Researcher: The surface to cover belongs to an aegerolysin from Enhydrobacter aerosaccus. It combines a strand with nearby loops, and it carries acids, arginines, serines and an exposed tryptophan. These are the two chains.
Target sequence: MTAPVAFADDWADFELHNGSNFTIVSFTTNEGDGWSSNWLGRDRLEPGAAIEMRFSDRKGPCDVQFRVTASDGYKYEYTGNFCRIQNLYVYDKSIKWD
Starting binder sequence: MNLETLEDLLKRLGNGRAGSISKKDLDAFSRAIRKKYPDAKIARIRLKNRSRLAIQVRRERDLSDVLEEFGVYYEEDEEGDERSYYIDVDLNQ

Predicted complex (target, then binder):
């Protein structure tokens, strides 16, 4: 019988695609325990680039708040199902995923 | 198991011979870290031909002693109640 562990194998890598005209300077998450530090550190994601990310927290919920900050100060804040998301696409005023 | 796996991965990172760290090795590293520091959050970040591990712990944790003991190069940042460590992992070499 496959208990909650069924979702642990579904936490595969996802790609964050910068389809916006601005550099992405921050990506943070909140699994219910407060906002994380910037996962990108000093890395920046230029327009047209992509970055692969993998979270190693298999105990948390699938629905996780995330926040993307662009170089012009614009902030995207959404809740996504990171057990299923394989791609996040950042556009100038929205984020879409599949 | 846990400490030995963490020590083995740290030795590889510190020796500059990290170029063959697999996804499986990164997952094992993450599990070993979380067993020792249950509050740790770990992500792998891959941009083009380089990868970094991001390790975020509460500010009272001090991974620098362990990382420096094994000669691991890292960037450290402190933000609010968290301390973050960023370790370059060369998966293309």
């Amino acid at each position: 019988m496959t208990a909650p562990v069924a979702f642990a194998d579904d936490w595969a890598d996802f790609e964050l695609h910068n389809g916006s005209n601005f550099t992405i300077v921050s990506f943070t998450t909140n699994e219910g325990d407060g906002w994380s530090s910037n996962w990108l550190g000093r890395d920046r994601l230029e327009p047209g680039a992509a970055i692969e990310m993998r979270f190693s927290d298999r105990k948390g919920p699938c629905d996780v708040q995330f926040r993307v900050t662009a170089s012009d100060g614009y902030k995207y804040e959404y809740t996504g199902n990171f057990c299923r998301i394989q791609n996040l696409y950042v556009y100038d005023k929205s984020i879409k995923w599949d | 198991m846990n400490l030995e796996t963490l020590e083995d991965l740290l030795k590889r990172l510190g020796n500059g011979r990290a170029g063959s760290i697999s996804k499986k090795d990164l997952d094992a590293f993450s599990r070993a870290i979380r067993k020792k520091y249950p509050d740790a959050k770990i992500a792998r970040i891959r941009l083009k031909n380089r990868s970094r591990l991001a390790i975020q712990v509460r500010r009272e944790r001090d991974l620098s002693d362990v990382l420096e003991e094994f000669g691991v190069y890292y960037e450290e940042d402190e933000e609010g109640d968290e301390r973050s460590y960023y370790i370059d992992v060369d998966l293309n070499q």
How does the starting binder sit on that surface?

Modeller: Mostly through its first strand, which runs beside the target's strand Ile51 to Phe55. Binder Ile42, Arg44 and Arg46 make backbone hydrogen bonds with target Ser56, Arg54 and Glu52. Binder Ala43, Ile45 and Ala54 rest against target Trp39, while binder Arg50 and Arg52 form salt bridges with target Asp43. Binder Gln56, Glu79, Glu82 and Tyr86 reach the loop from Ser37 to Gly41. Every structure and every effect on binding discussed here is computed; none has been measured.

Researcher: Is Ile42Leu/Ala54Gln, on strands 1 and 2, predicted to reduce binding to the target?

Modeller: Yes, it is predicted to reduce it greatly, so the starting design stays the best design so far. Ile42 holds target Ser56 through its backbone, and Ala54 lies against target Trp39. With both edits the model can't place the binder reliably, so the new contacts are unreadable. Gln54 may be too large and polar beside Trp39, but the edits aren't separated.

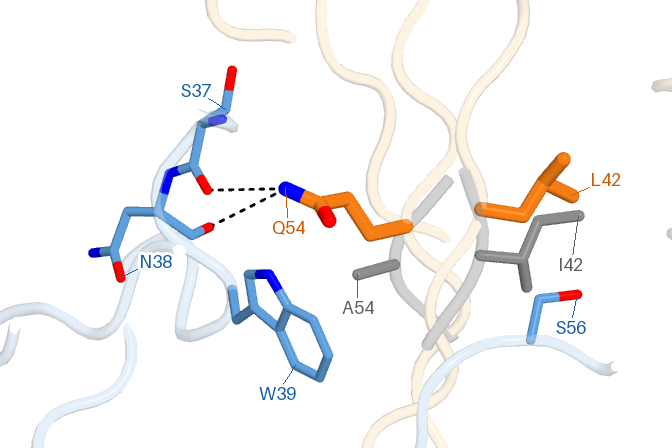
Binder edit Ile42Leu/Ala54Gln near target Ser37, Asn38, Trp39 and Ser56, with old side chains gray, new ones orange and target residues blue. Throughout, dashed lines are the polar contacts of just the one model drawn; the text follows the consensus of the predictions, so the two can differ.

Researcher: Does Ala43Leu, in the middle of strand 1, disrupt the binder's predicted association with the target?

Modeller: Yes, the predicted association is severely disrupted, and the edit is dropped. Ala43 sits against target Trp39 and Phe55. No trustworthy placement emerges with leucine there. Its extra bulk probably doesn't fit between the strand and those two rings.

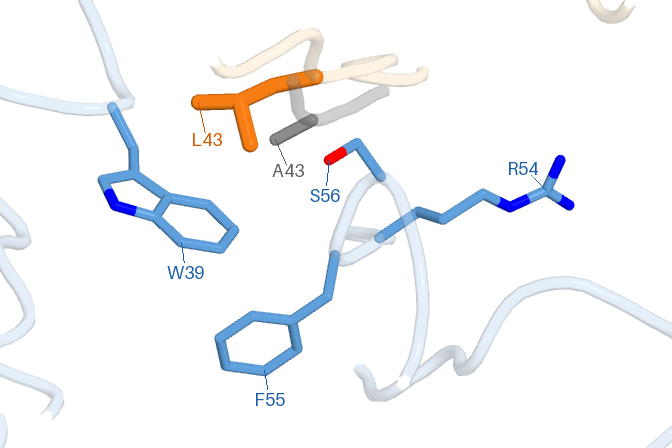
Binder edit Ala43Leu near target Trp39, Arg54, Phe55 and Ser56.

Researcher: Does Lys23Leu/Arg44Glu, on helix 2 and strand 1, push the predicted affinity up or down?

Modeller: Up, by prediction, and this becomes the best design so far. Lys23 gives up a salt bridge with target Asp13, and Leu23 finds no lasting contact. Arg44 pairs with target Glu52; Glu44 pairs with target Arg54 instead and keeps its backbone hydrogen bond there. Both edits remove positive charge from near Arg54, which may be why they help, though their shares are unknown.

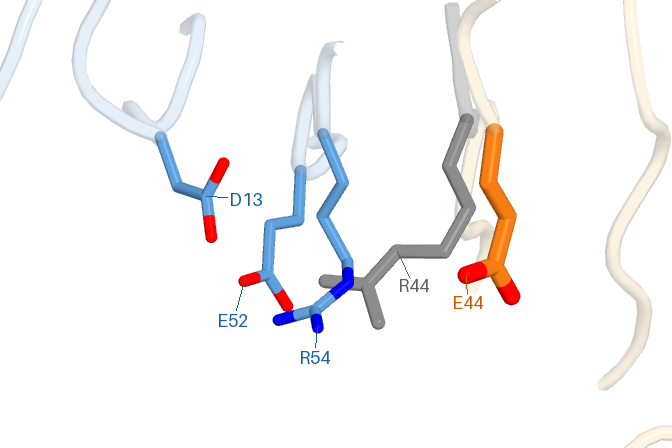
Binder edit Arg44Glu near target Asp13, Glu52 and Arg54.

Researcher: Is Arg46Glu, farther along strand 1, predicted to reduce binding?

Modeller: Yes, it is predicted to reduce it, so Arg46 stays. Arg46 lies against target Glu52, with target Arg54 uncomfortably close. Glu46 reverses the problem: it forms a salt bridge with Arg54 but sits near the like-charged Glu52. The backbone hydrogen bond to Glu52 survives, so the likely cost is the new repulsion.

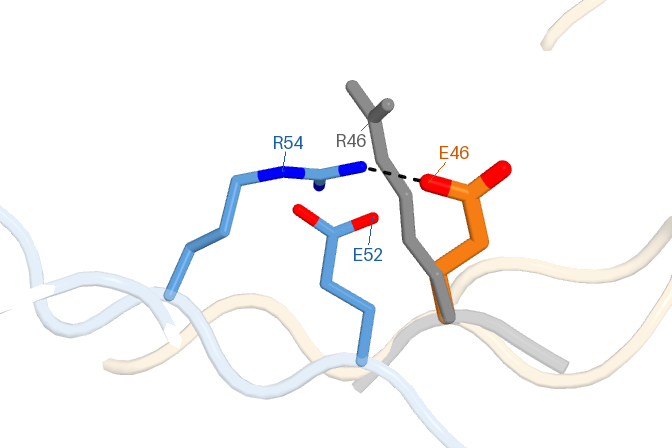
Binder edit Arg46Glu near target Glu52 and Arg54.

Researcher: Does Arg50Trp/Tyr86Phe, in a loop and on strand 4, disrupt the predicted association?

Modeller: Yes, it is predicted to be disrupted, and neither edit is kept. Arg50 has a salt bridge with target Asp43, whereas Trp50 makes only marginal contact. Phe86 still rests on target Gly41 but loses Tyr86's hydrogen bond to the backbone of Asn38. The lost charge pairing may matter, but this design can't divide the blame.

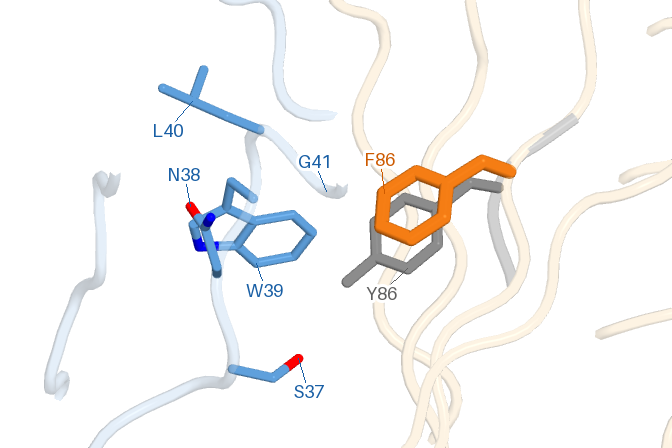
Binder edit Tyr86Phe near target Ser37, Asn38, Trp39, Leu40 and Gly41.

Researcher: What about Ala43Val/Glu44Trp, neighbors on strand 1: is the predicted affinity pushed up or down?

Modeller: Down, and by a large predicted margin, so the best design so far is unchanged. Val43 still touches target Trp39 and Phe55. Trp44 keeps the backbone hydrogen bond with target Arg54 and lies against it, but can't replace Glu44's salt bridge. That lost pairing may contribute, though the contacts alone don't explain so large a drop.

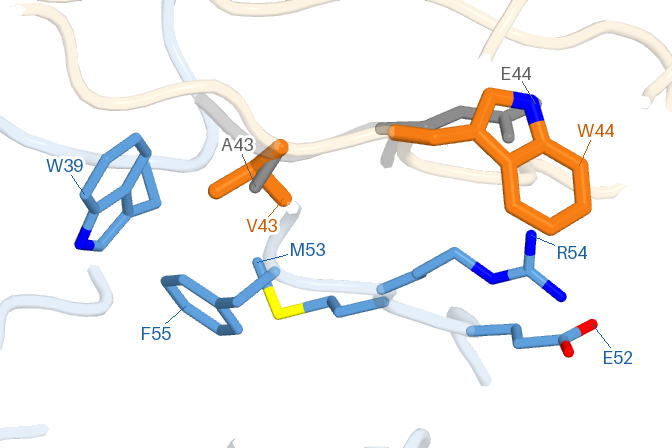
Binder edit Ala43Val/Glu44Trp near target Trp39, Glu52, Met53, Arg54 and Phe55.

Researcher: Is Ala43Leu/Ile45Phe/Ser84Tyr, two edits on strand 1 and one on strand 4, predicted to reduce binding?

Modeller: Yes, a large reduction is predicted, and all three are dropped. Ala43 touches target Trp39 and Phe55, Ile45 touches Trp39 and Met53, and Ser84 hydrogen-bonds to Ser37. The edited binder has no dependable position from which to read contacts. All three side chains grow, so crowding is plausible; Ala43Leu is already predicted to be harmful alone.

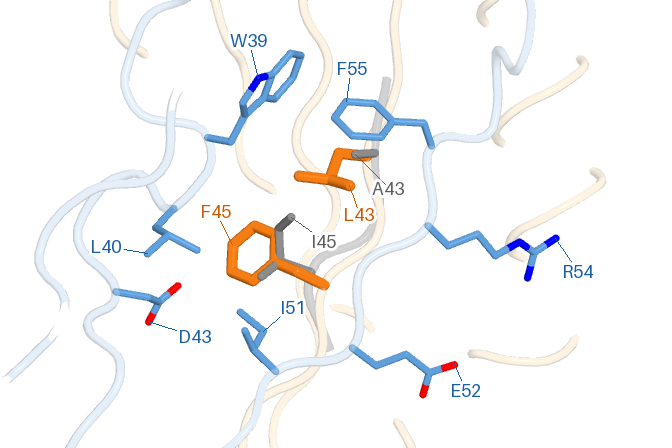
Binder edits Ala43Leu and Ile45Phe near target Trp39, Leu40, Asp43, Ile51, Glu52, Arg54 and Phe55.

Researcher: Does Arg52Val, on strand 2, disrupt the predicted association?

Modeller: Yes, severely, according to the prediction, so Arg52 stays. It forms a salt bridge with target Asp43. Valine has no charge to offer that acid, which probably explains the loss, although the modelled complex is too uncertain to show what Val52 does.

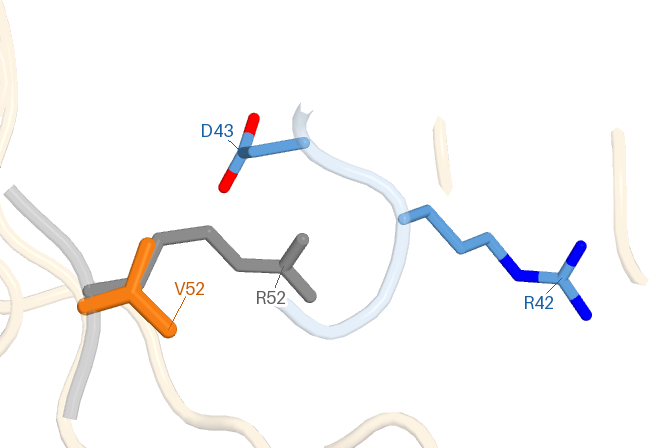
Binder edit Arg52Val near target Arg42 and Asp43.

Researcher: Does Tyr86Phe, tested alone on strand 4, push the predicted affinity up or down?

Modeller: Neither direction, it seems; the prediction barely moves, and Tyr86 is retained. The hydrogen bond to the backbone of target Asn38 goes, while the contact with Gly41 stays. The ring probably matters more here than the hydroxyl. That also points to Trp50 as the likelier problem in the earlier pair.

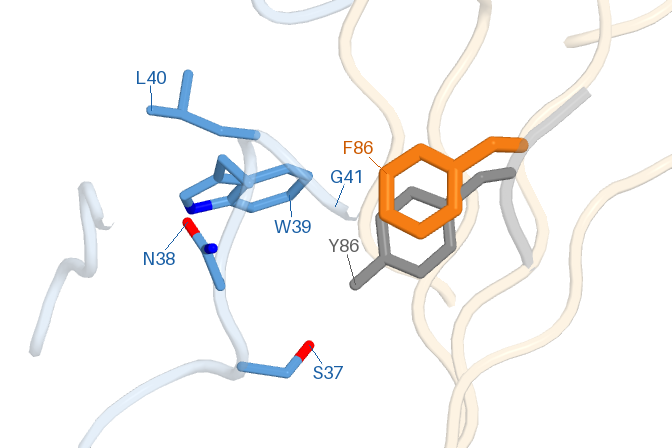
Binder edit Tyr86Phe near target Ser37, Asn38, Trp39, Leu40 and Gly41.

Researcher: Is Ile42Val/Ile45Lys/Gln56Arg, spread over strands 1 and 2, predicted to reduce binding?

Modeller: Yes, by a large predicted amount, and none of it is carried forward. Ile42 contacts target Ser56, Ile45 lies against Trp39 and Met53, and Gln56 hydrogen-bonds to the backbone of Ser37. The model loses its grip on where the edited binder sits. Lys45 would place a charge in a greasy spot, a plausible cause, but the three edits can't be told apart.

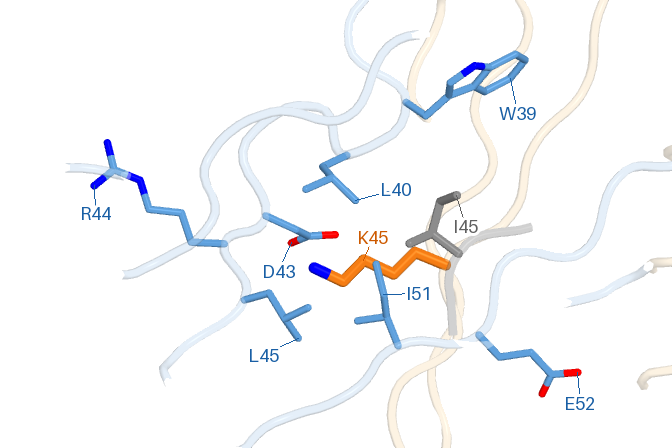
Binder edit Ile45Lys, laid onto the earlier design's pose, near target Trp39, Leu40, Asp43, Arg44, Leu45, Ile51 and Glu52.

Researcher: Does Ala43Lys/Arg46Asn/Tyr86Ser, on strands 1 and 4, disrupt the predicted association?

Modeller: Yes, a severe disruption is predicted, and the best design so far stands. Ala43 touches target Trp39 and Phe55, Arg46 lies along Glu52, and Tyr86 covers Gly41. The replacements leave no placement worth interpreting. A long, charged lysine beside two aromatic rings is a likely liability, but the other edits may share the blame.

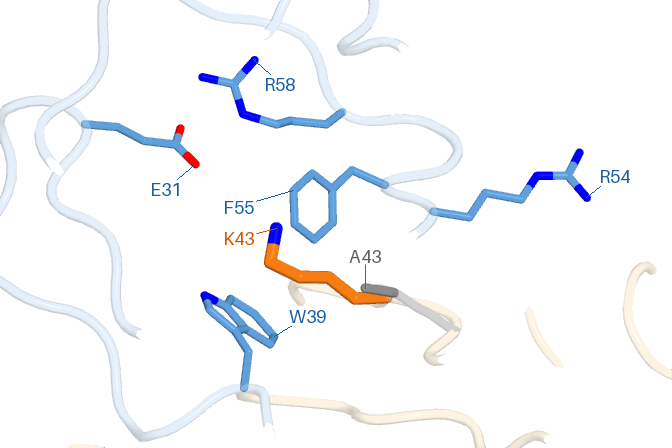
Binder edit Ala43Lys near target Glu31, Trp39, Arg54, Phe55 and Arg58.

Researcher: Does Ala54Ile, on strand 2, push the predicted affinity up or down?

Modeller: Down, by prediction, so alanine stays. Both side chains rest against target Trp39, but with Ile54 the neighboring Gln56 no longer lies against Ser37. The larger side chain may be pushing the strand out of its preferred fit.

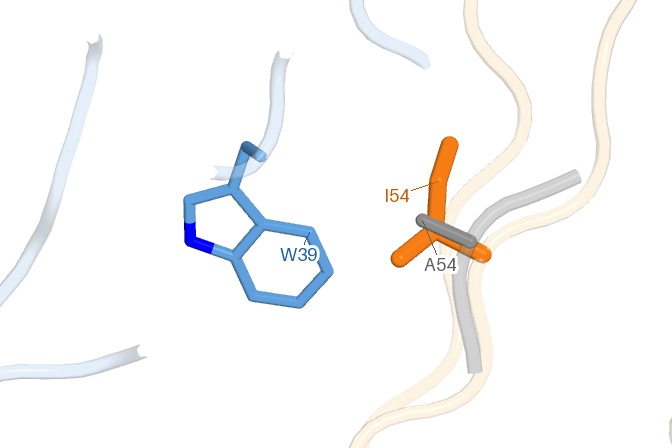
Binder edit Ala54Ile near target Trp39.

Researcher: Is Leu47Phe, in the loop after strand 1, predicted to reduce binding?

Modeller: No, it is predicted to increase it, and Phe47 enters the best design so far. Leucine and phenylalanine both touch target Asp43 and Ile51, and binder Ile45 now reaches Ile51 too. The larger, greasy ring probably covers Ile51 better.

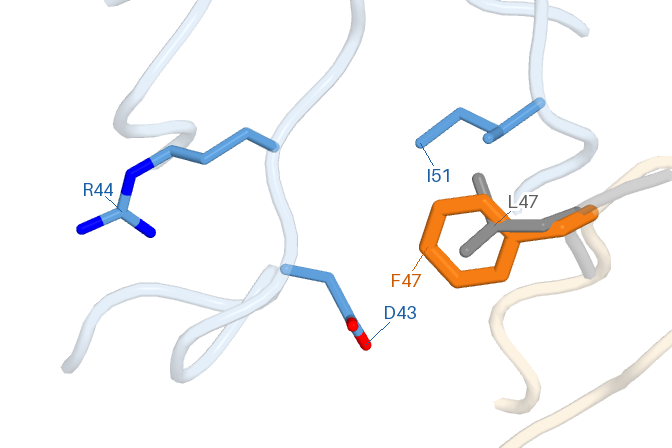
Binder edit Leu47Phe near target Asp43, Arg44 and Ile51.

Researcher: Does Gln56Tyr, on strand 2, disrupt the predicted association?

Modeller: Yes, the prediction is of severe disruption, so Gln56 remains. Its side chain hydrogen-bonds to the backbone of target Ser37 and lies against Ser37 and Trp39. Tyrosine leaves the binder without a settled position in the model. It is probably too bulky for that site.

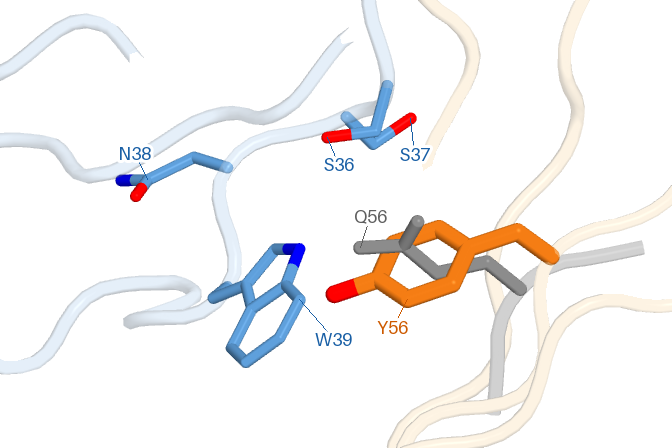
Binder edit Gln56Tyr near target Ser36, Ser37, Asn38 and Trp39.

Researcher: Does Ile45Phe/Glu75Arg/Glu82Ile, on strands 1, 3 and 4, push the predicted affinity up or down?

Modeller: Neither direction, it seems, so the prediction gives no reason to adopt the set. Phe45 spreads over target Trp39, Leu40, Asp43 and Met53. Arg75 replaces a salt bridge with target Arg42 by a like-charge encounter. Ile82 gives up Glu82's hydrogen bonds to Ser37 and touches Ser36. Gains and losses may cancel, with the repulsion at Arg42 a probable cost.

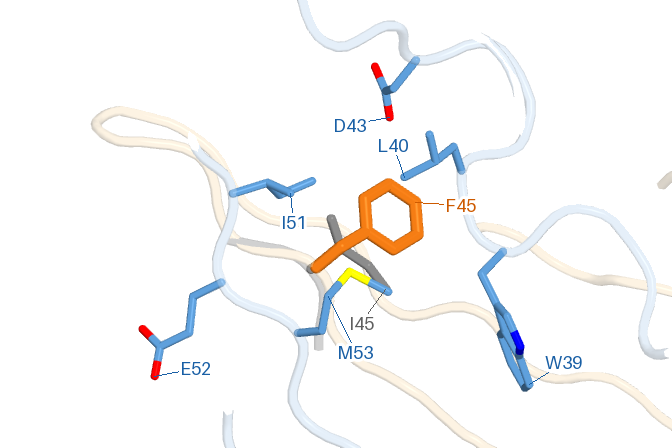
Binder edit Ile45Phe near target Trp39, Leu40, Asp43, Ile51, Glu52 and Met53.

Researcher: Is Glu82Ile, now alone on strand 4, predicted to reduce binding?

Modeller: No, it is predicted to increase it, and Ile82 joins the best design so far. Glu82 hydrogen-bonds to target Ser37, through both its backbone and its side chain; Ile82 simply lies against that serine. Avoiding the cost of burying a charge may outweigh the lost hydrogen bonds. In the preceding set, then, the other two edits probably offset this gain.

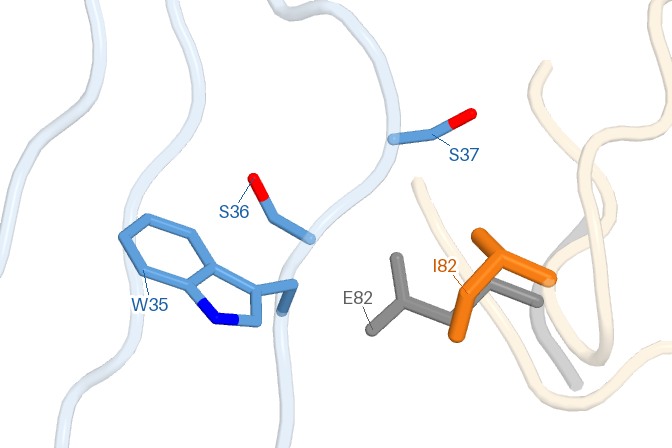
Binder edit Glu82Ile near target Trp35, Ser36 and Ser37.

Researcher: Does Ala54Ile, retested on this improved background, disrupt the predicted association?

Modeller: Yes, it is again predicted to be disrupted, and Ala54 stays. Ile54 still meets target Trp39, but binder Glu79 loses its hydrogen bond to the backbone of Asn38, and binder Arg31 loses its salt bridge with Asp57. Again, excess bulk is the likely reason.

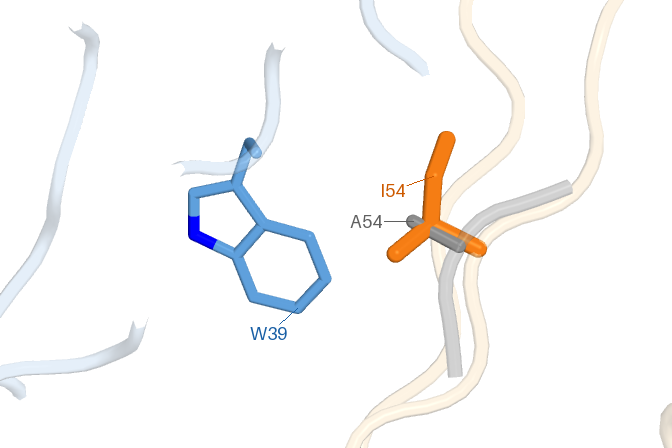
Binder edit Ala54Ile near target Trp39.

Researcher: Does Ile45Ala/Arg52Tyr, on strands 1 and 2, push the predicted affinity up or down?

Modeller: Down, with a large predicted loss, so both edits are rejected. Ala45 keeps target Ile51 and Met53 but no longer reaches Trp39. Tyr52 offers target Asp43 a hydrogen bond in place of Arg52's salt bridge. Losing the positive charge fits the earlier Arg52Val result, though the smaller side chain at 45 may also hurt.

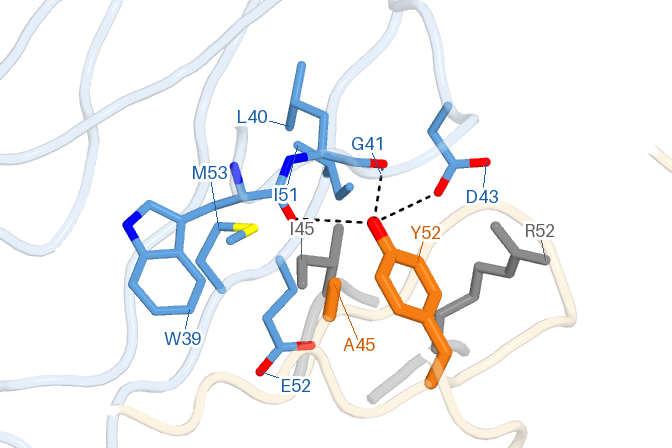
Binder edit Ile45Ala/Arg52Tyr near target Trp39, Leu40, Gly41, Asp43, Ile51, Glu52 and Met53.

Researcher: Is Arg50Phe/Glu79Asp/Tyr86Phe, in the loop and on strands 3 and 4, predicted to reduce binding?

Modeller: No, it is predicted to increase it, and all three edits are carried forward. Phe50 lies against target Asp43 instead of pairing with it, Asp79 has only slight contact with Ser37, and Phe86 keeps Gly41. Arg52 still pairs with Asp43, so Arg50's charge may be dispensable. The contacts don't fully explain the gain, and no single edit can claim it.

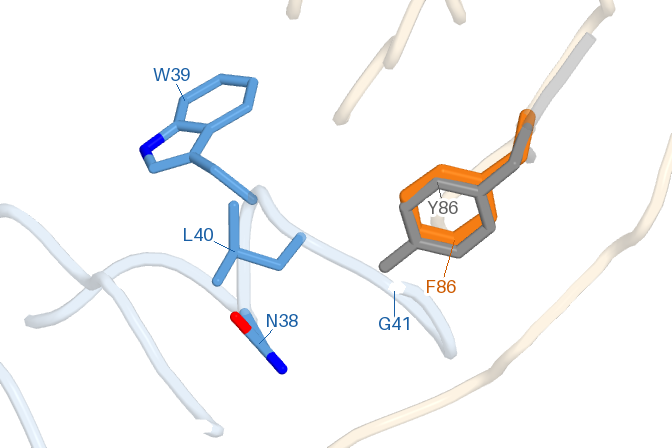
Binder edit Tyr86Phe near target Asn38, Trp39, Leu40 and Gly41.

Researcher: Which design finishes as the overall best?

Modeller: This latest one, with Lys23Leu, Arg44Glu, Leu47Phe, Arg50Phe, Glu79Asp, Glu82Ile and Tyr86Phe. It is predicted to bind far more strongly than the starting design.
Final binder sequence: MNLETLEDLLKRLGNGRAGSISLKDLDAFSRAIRKKYPDAKIAEIRFKNFSRLAIQVRRERDLSDVLEEFGVYYEEDEDGDIRSYFIDVDLNQ

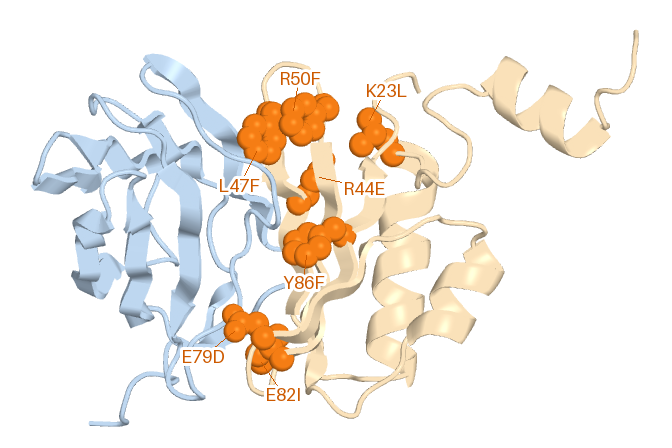
The whole final complex, with the target pale blue, the binder pale orange and the side chains that differ from the start shown as orange spheres.

Researcher: What does this target want from a binder, then?

Modeller: The predictions favor a first strand that keeps its backbone hydrogen bonds with target Glu52, Arg54 and Ser56. Position 43 favors small alanine against Trp39 and Phe55: leucine fails alone, and valine and lysine fail in combinations. Position 54 also favors alanine, since isoleucine is worse on two backgrounds.

Charge has to match its surroundings. Glu44 suits target Arg54, though its benefit arrives together with Lys23Leu. Arg46 is favored over glutamate beside Glu52, and Arg52 looks important for Asp43. At position 56, glutamine suits Ser37 and Trp39 better than tyrosine.

Greasy side chains help in particular places: Phe47 by Ile51 and Ile82 by Ser37. Phe86 does about as well as tyrosine over Gly41. Phe50 belongs to a successful combination, but Trp50 to a poorer one, so an aromatic ring there is no guarantee. Ile45 is best left alone for now; phenylalanine, lysine and alanine bring no predicted gain, though each was tried only alongside other edits.

The things to avoid are bulk against Trp39 at positions 43 and 54, like charges facing Glu52, and losing the positive charge at position 52. Whether any of these designs really binds remains unknown.